The nanobody covered a largely helical surface of an HPt domain-containing protein from the rust fungus Puccinia striiformis. Charged side chains lay beside a nonpolar patch, and a loop near the target's N terminus extended the site. All structures and binding outcomes described here came from computation rather than experiment.

Target sequence: MSLWKVSKRQTESDHNPLSFVALQVLDTVVLTGLVQKFGESRLEEFIEGYRTRSINTIRAMEELLGDLERLAAEAKYLRGWAARLGATRVHALCTQIMVQSRSNPLNHEQDQIGAKVMLLYRQNARANQLLQQVLASRRGQ

Starting nanobody sequence: QLQLVESGGGLVQAGGSMRLSCAASRNIGYGTLGWHRQAPGKQRELVAKIQLWNADYADSVKGRFTISRDNTKNTVYLQMNSLKVEDTAVYYCAAKRFSEGEEYWGQGTQVTVSS

Predicted starting complex, target first:
Amino acid sequence: MSLWKVSKRQTESDHNPLSFVALQVLDTVVLTGLVQKFGESRLEEFIEGYRTRSINTIRAMEELLGDLERLAAEAKYLRGWAARLGATRVHALCTQIMVQSRSNPLNHEQDQIGAKVMLLYRQNARANQLLQQVLASRRGQ
Amino acid sequence: QLQLVESGGGLVQAGGSMRLSCAASRNIGYGTLGWHRQAPGKQRELVAKIQLWNADYADSVKGRFTISRDNTKNTVYLQMNSLKVEDTAVYYCAAKRFSEGEEYWGQGTQVTVSS
């Protein structure tokens, strides 16, 4: 049993905003365009750069409770990288975080921002997993 | 890297109250903070946890204990009221960041409830 579950019937759920669920995790057409523009040999560099920057950015965002200006700036930074690599769910979540952070949110709305940062972590992990699969498939050729 | 230091434990009579404090060396932010306890001969158990505005409690302490946080001081508290002898344990502050795989633990503080 997890040390972080209390001794009671489970009643909590992970709510995901539905606005991003229809998006694909990774738009491989964007990756094809990246290869066409910069060549196949640079694909690993872009993917590993994204992995490192995205992981570090989200770690920083987790610490920014109450610092909405910096949270929006980190989300904007990651959004740019997500667009470059076709991480469309990450891009959408970053946009939502930016918009909500700049709207002078109430305390309960800040809970929603926190939930989006957690979802961003999960979707970024999935995007990086798929990007690694792309690298593995191309190296096997 | 993240360090947690508990304070406020000690001896209290049954029916009494006590407040535990846990100072964190860095802002936990959107992560989860919690209090666990381990009585002699028993497994460590989660007593209360808090993430943002959402607090959750073990049934054995619900209505008697309150977890809270002060983000300006990087501190989490456990207010314990109507204490029972069965609440006697070492109480540990803990933190879990969703972006990291590791959990962080304090050294523990003893709470002893005498009848």

Residues are numbered sequentially along each chain, not by an antibody convention. Each candidate carried one substitution and was compared with the current lead, initially the starting nanobody.

## Candidate 1: p.Gly29Leu

Leucine replaced CDR1 Gly29, which only grazed the target's Glu62, Glu63 and Leu65. In simulations of the complex, the variant was predicted to bind less favorably than the current lead. Its placement was uncertain, but a branched side chain may have crowded the site or restricted the loop.

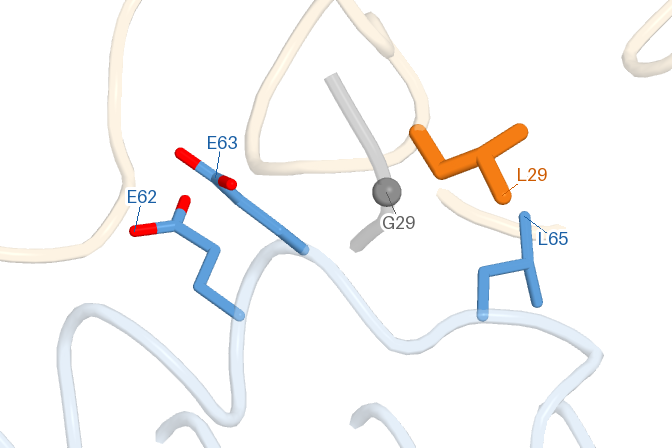
The p.Gly29Leu site, with the old residue in gray, the new one in orange, and target Glu62, Glu63 and Leu65 in blue. These views use one predicted model apiece and draw its polar contacts as dashes; the text counts only contacts that most of the models share.

## Candidate 2: p.Tyr30Glu

Glutamate replaced CDR1 Tyr30, which shared a backbone hydrogen bond with target Glu62 and also lay against Leu64, Leu65, Leu71 and Gly114. The affinity prediction was a steep decline from the current lead. No reliable pose emerged. A carboxylate probably suited this mostly nonpolar patch poorly.

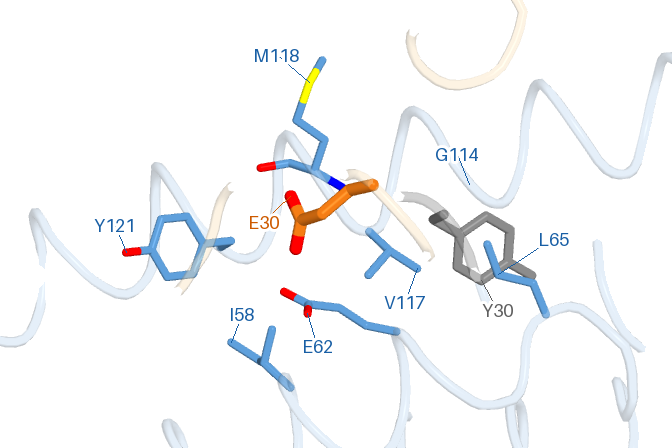
The p.Tyr30Glu site with target Glu62, Leu65, Gly114 and Val117.

## Candidate 3: p.Gln51Val

Gln51 in CDR2, which rested on target Met118, became valine. Predicted affinity stood below that of the current lead. Valine still touched the methionine, and the backbone of binder Gly31 gained a hydrogen bond to target Glu62, so the contacts did not explain the decline.

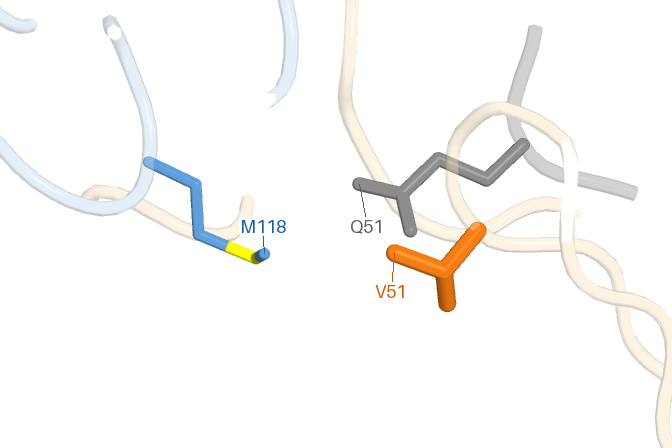
The p.Gln51Val site with target Met118.

## Candidate 4: p.Leu52Lys

Lysine took the place of CDR2 Leu52, which contacted target Asp111 and Gly114. The binder's modelled hold on the target was much weaker. The complex could not be modelled with confidence. Despite the nearby aspartate, close packing against the helix at a glycine probably favored a nonpolar side chain.

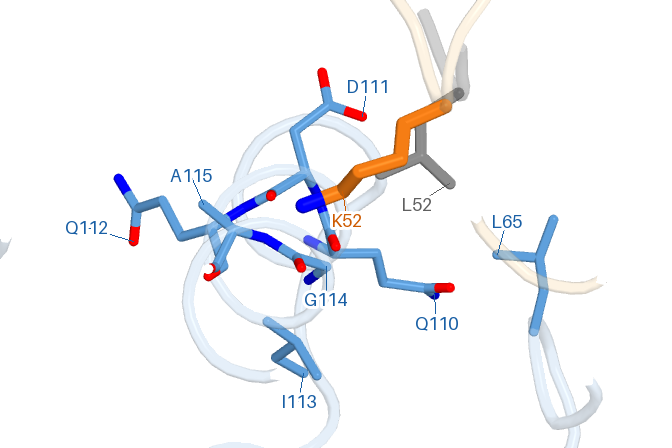
The p.Leu52Lys site with target Asp111, Gly114 and Ala115.

## Candidate 5: p.Glu103Lys

This substitution reversed the charge of CDR3 Glu103, which lay against target Trp4 and hydrogen-bonded to it. The variant was predicted to bind about as favorably as the current lead, which was retained. Lys103 made no lasting target contact, binder Thr32 and Leu46 lost touch with target Trp4, and Leu46 also left target Val6. These particular contacts apparently contributed little.

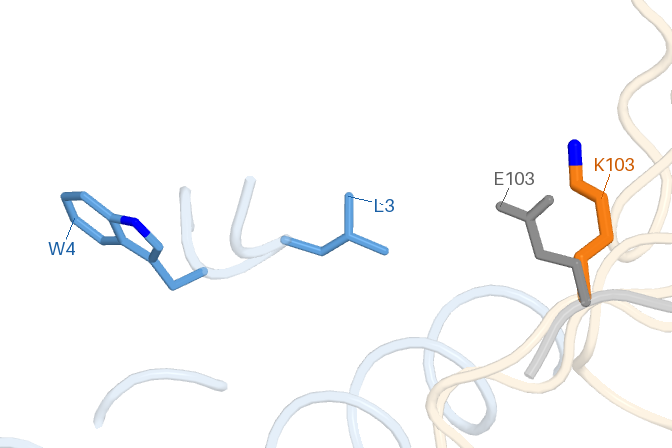
The p.Glu103Lys site with target Leu3 and Trp4.

## Candidate 6: p.Phe98Leu

Leucine replaced CDR3 Phe98, which sat among target Glu62, Val117, Met118 and Tyr121, its backbone hydrogen-bonded to the glutamate. The computed affinity showed a decline from the current lead. No dependable structure resulted, but leucine may have filled the space less completely than the aromatic ring.

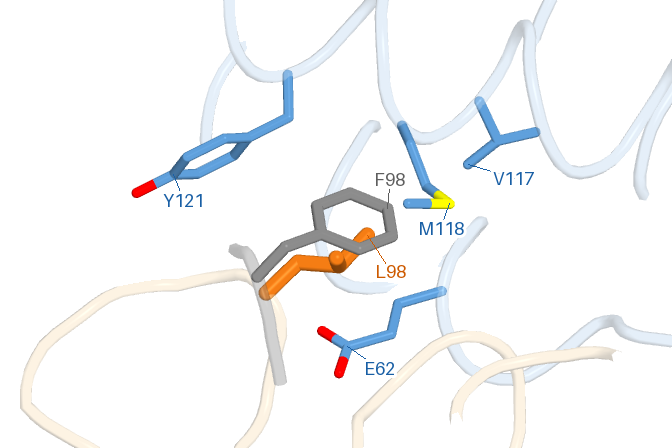
The p.Phe98Leu site with target Glu62, Val117, Met118 and Tyr121.

## Candidate 7: p.Trp53Ser

Trp53 in CDR2, which leaned on target Asp111, became serine. Predicted affinity stood above that of the current lead, and the substitution was carried forward. Ser53 formed a hydrogen bond to that aspartate, suggesting that a small hydroxyl group partnered the carboxylate better than a bulky indole did.

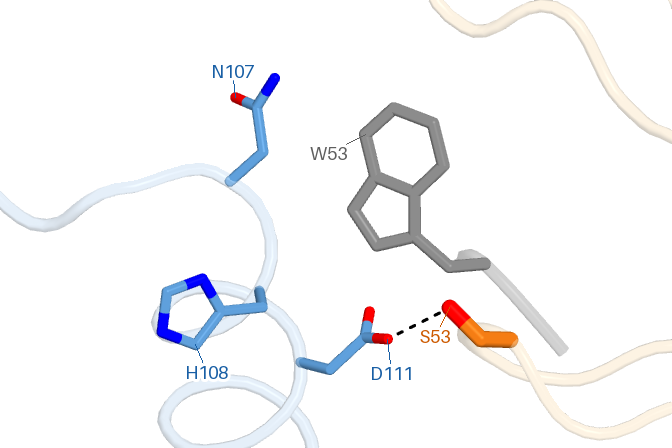
The p.Trp53Ser site with target Asn107, His108 and Asp111.

## Candidate 8: p.Phe98Tyr

This substitution added a hydroxyl to binder Phe98, still seated among target Glu62, Val117, Met118 and Tyr121. The predicted hold on the target was far weaker, and the pose was unresolved. The hydroxyl may have lacked room or a bonding partner. Together with the leucine result, this suggested a pocket closely matched to phenylalanine.

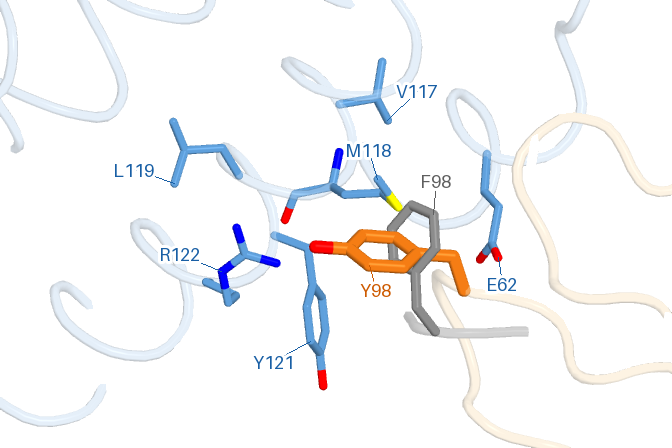
The p.Phe98Tyr site with target Glu62, Val117, Met118 and Tyr121.

## Candidate 9: p.Tyr30Lys

Lysine replaced binder Tyr30, which in the current lead kept its backbone bond to target Glu62 and also touched Leu65, Gly114 and Val117. The variant was predicted to bind far less favorably, and the simulations gave no trustworthy pose. Since both charges had fared badly here, lost ring packing or the burial of any charge seemed the likely cause.

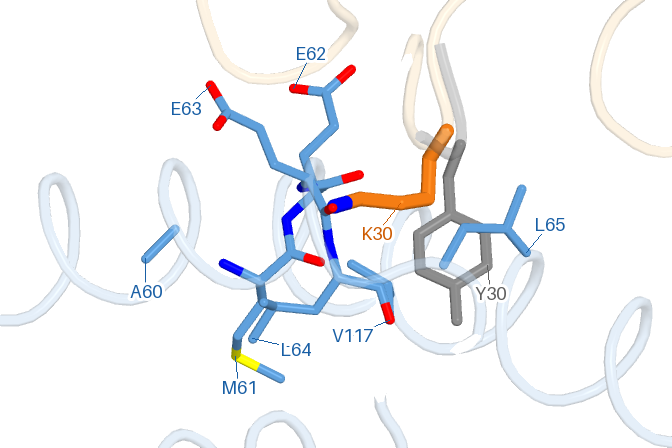
The p.Tyr30Lys site with target Glu62, Leu65 and Val117.

## Candidate 10: p.Tyr30Gln

The same tyrosine, lying against target Glu62, Leu65, Gly114 and Val117, became glutamine. The affinity prediction was a large drop from the current lead, and the binder could not be placed reliably. Because glutamine is neutral, charge alone could not explain the series. Loss of the broad aromatic surface fitted all three replacements.

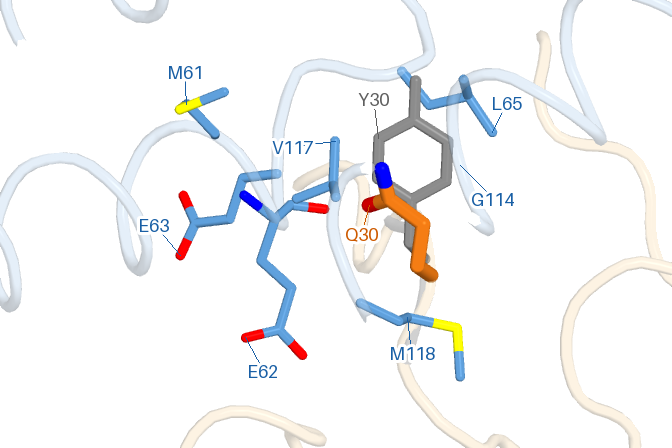
The p.Tyr30Gln site with target Glu62, Leu65, Gly114 and Val117.

## Candidate 11: p.Ala95Lys

Lysine replaced CDR3 Ala95, which had no persistent contact with the target. Computed affinity stood far above that of the current lead, and this candidate succeeded it. Lys95 formed a salt bridge with target Glu63, and binder Asn27 settled against target Glu63 and Leu65. Meanwhile, target Arg59 lost contact with binder Ser99 and lay near the like charge of binder Arg97. The new ion pair and CDR1 packing probably outweighed those costs.

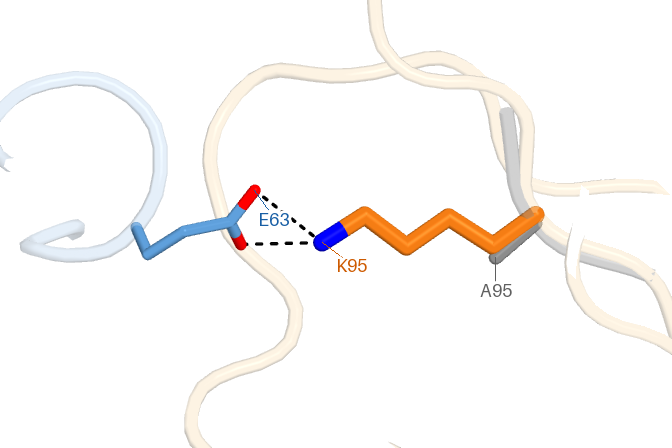
The p.Ala95Lys site with target Glu63.

## Candidate 12: p.Arg97Gln

Glutamine replaced CDR3 Arg97, which formed salt bridges with target Glu62 and Glu63 and hydrogen-bonded to the backbone of the similarly charged Arg59. The binder's modelled hold was weaker. Gln97 still touched target Glu62 and made a hydrogen bond to Glu63, but relief from repulsion apparently did not repay the lost salt bridges and backbone bond.

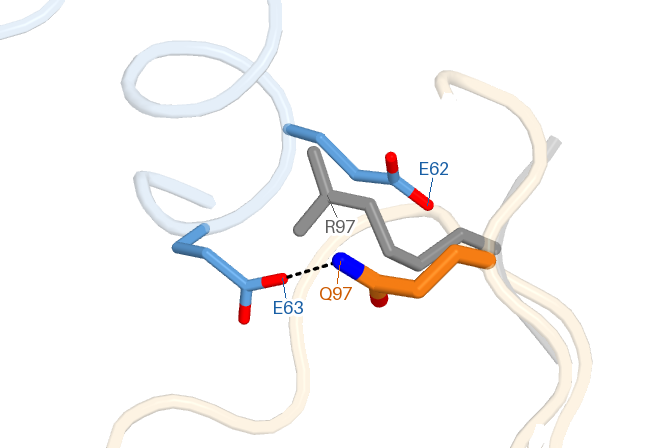
The p.Arg97Gln site with target Glu62 and Glu63.

## Candidate 13: p.Glu100Asp

Glu100 in CDR3, which rested against target Arg59, was shortened to aspartate. In simulations, the variant was predicted to bind more favorably than the current lead, and it became the new lead. Asp100 kept the contact and added a salt bridge to that arginine. Binder Arg97 lost its bond to the target's Arg59 backbone, its salt bridge with Glu62 and its packing against Glu63. The shorter acid may have positioned its charge well enough to compensate.

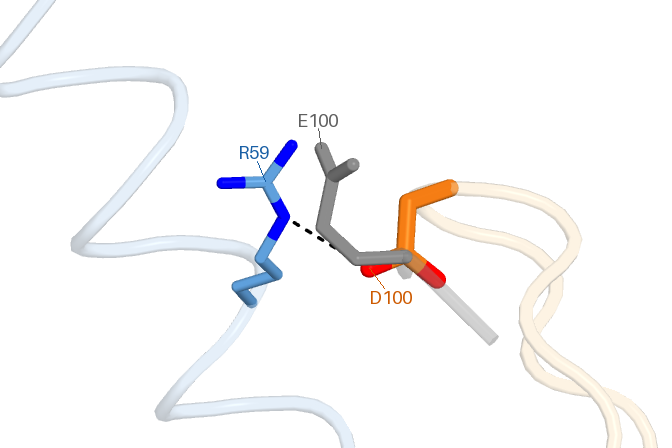
The p.Glu100Asp site with target Arg59.

## Candidate 14: p.Asp56Tyr

Tyrosine replaced CDR2 Asp56, which touched target Val6. Predicted affinity showed no clear departure from the current lead, and the substitution was not kept. Tyr56 lay against target Gln10 instead, apparently exchanging one peripheral contact for another of similar value.

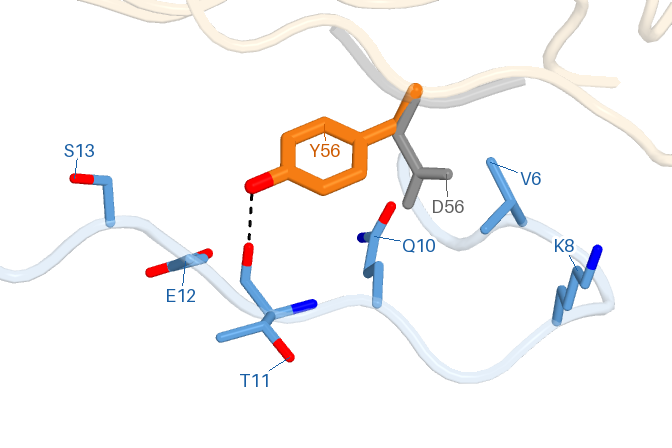
The p.Asp56Tyr site with target Val6, Lys8 and Gln10.

## Candidate 15: p.Ser99Leu

Leucine replaced CDR3 Ser99, which touched target Tyr121 and hydrogen-bonded to Glu62 through both backbone and side chain. Computed affinity stood far below that of the current lead. Leu99 contacted target Ile58, Arg59 and Tyr121, and its backbone bonded to Glu62 and Tyr121. The added packing probably could not replace the hydroxyl's bond to the glutamate.

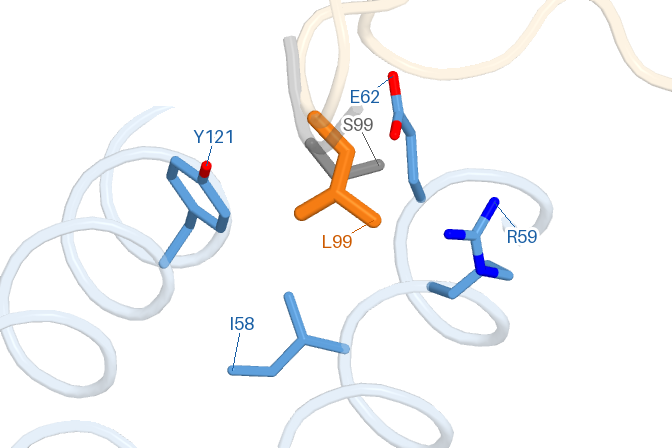
The p.Ser99Leu site with target Ile58, Arg59, Glu62 and Tyr121.

## The resulting design

The best design was candidate 13, p.Trp53Ser/p.Ala95Lys/p.Glu100Asp. Its interface was modelled with confidence, and it was predicted to bind far more favorably than the starting nanobody.

Final sequence: QLQLVESGGGLVQAGGSMRLSCAASRNIGYGTLGWHRQAPGKQRELVAKIQLSNADYADSVKGRFTISRDNTKNTVYLQMNSLKVEDTAVYYCAKKRFSDGEEYWGQGTQVTVSS

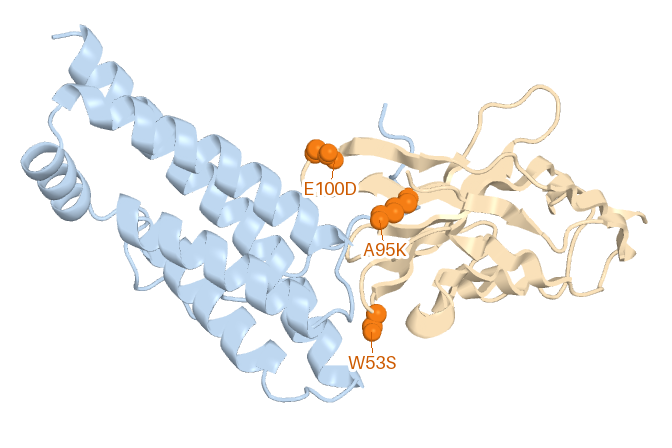
The final complex, with the target in pale blue, the binder in pale orange, and binder Ser53, Lys95 and Asp100 as orange spheres.

The predictions favored a binder that covered the target's nonpolar patch, around Leu65, Gly114, Val117, Met118 and Tyr121, with Tyr30, Leu52 and Phe98. Beside this core, they favored matched polar partners: binder Ser99 for target Glu62, Lys95 and Arg97 for target Glu63, Asp100 for target Arg59, and Ser53 for target Asp111. Binder positions 56 and 103, facing the target's N-terminal region, each tolerated the one substitution tried.

The changes to avoid in the binder, by the same predictions, were charged or amide side chains at position 30, lysine at 52, a smaller or hydroxylated side chain at 98, and leucine in place of the hydrogen-bonding serine at 99. Leucine at 29, valine at 51 and loss of the positive charge at 97 were also disfavored.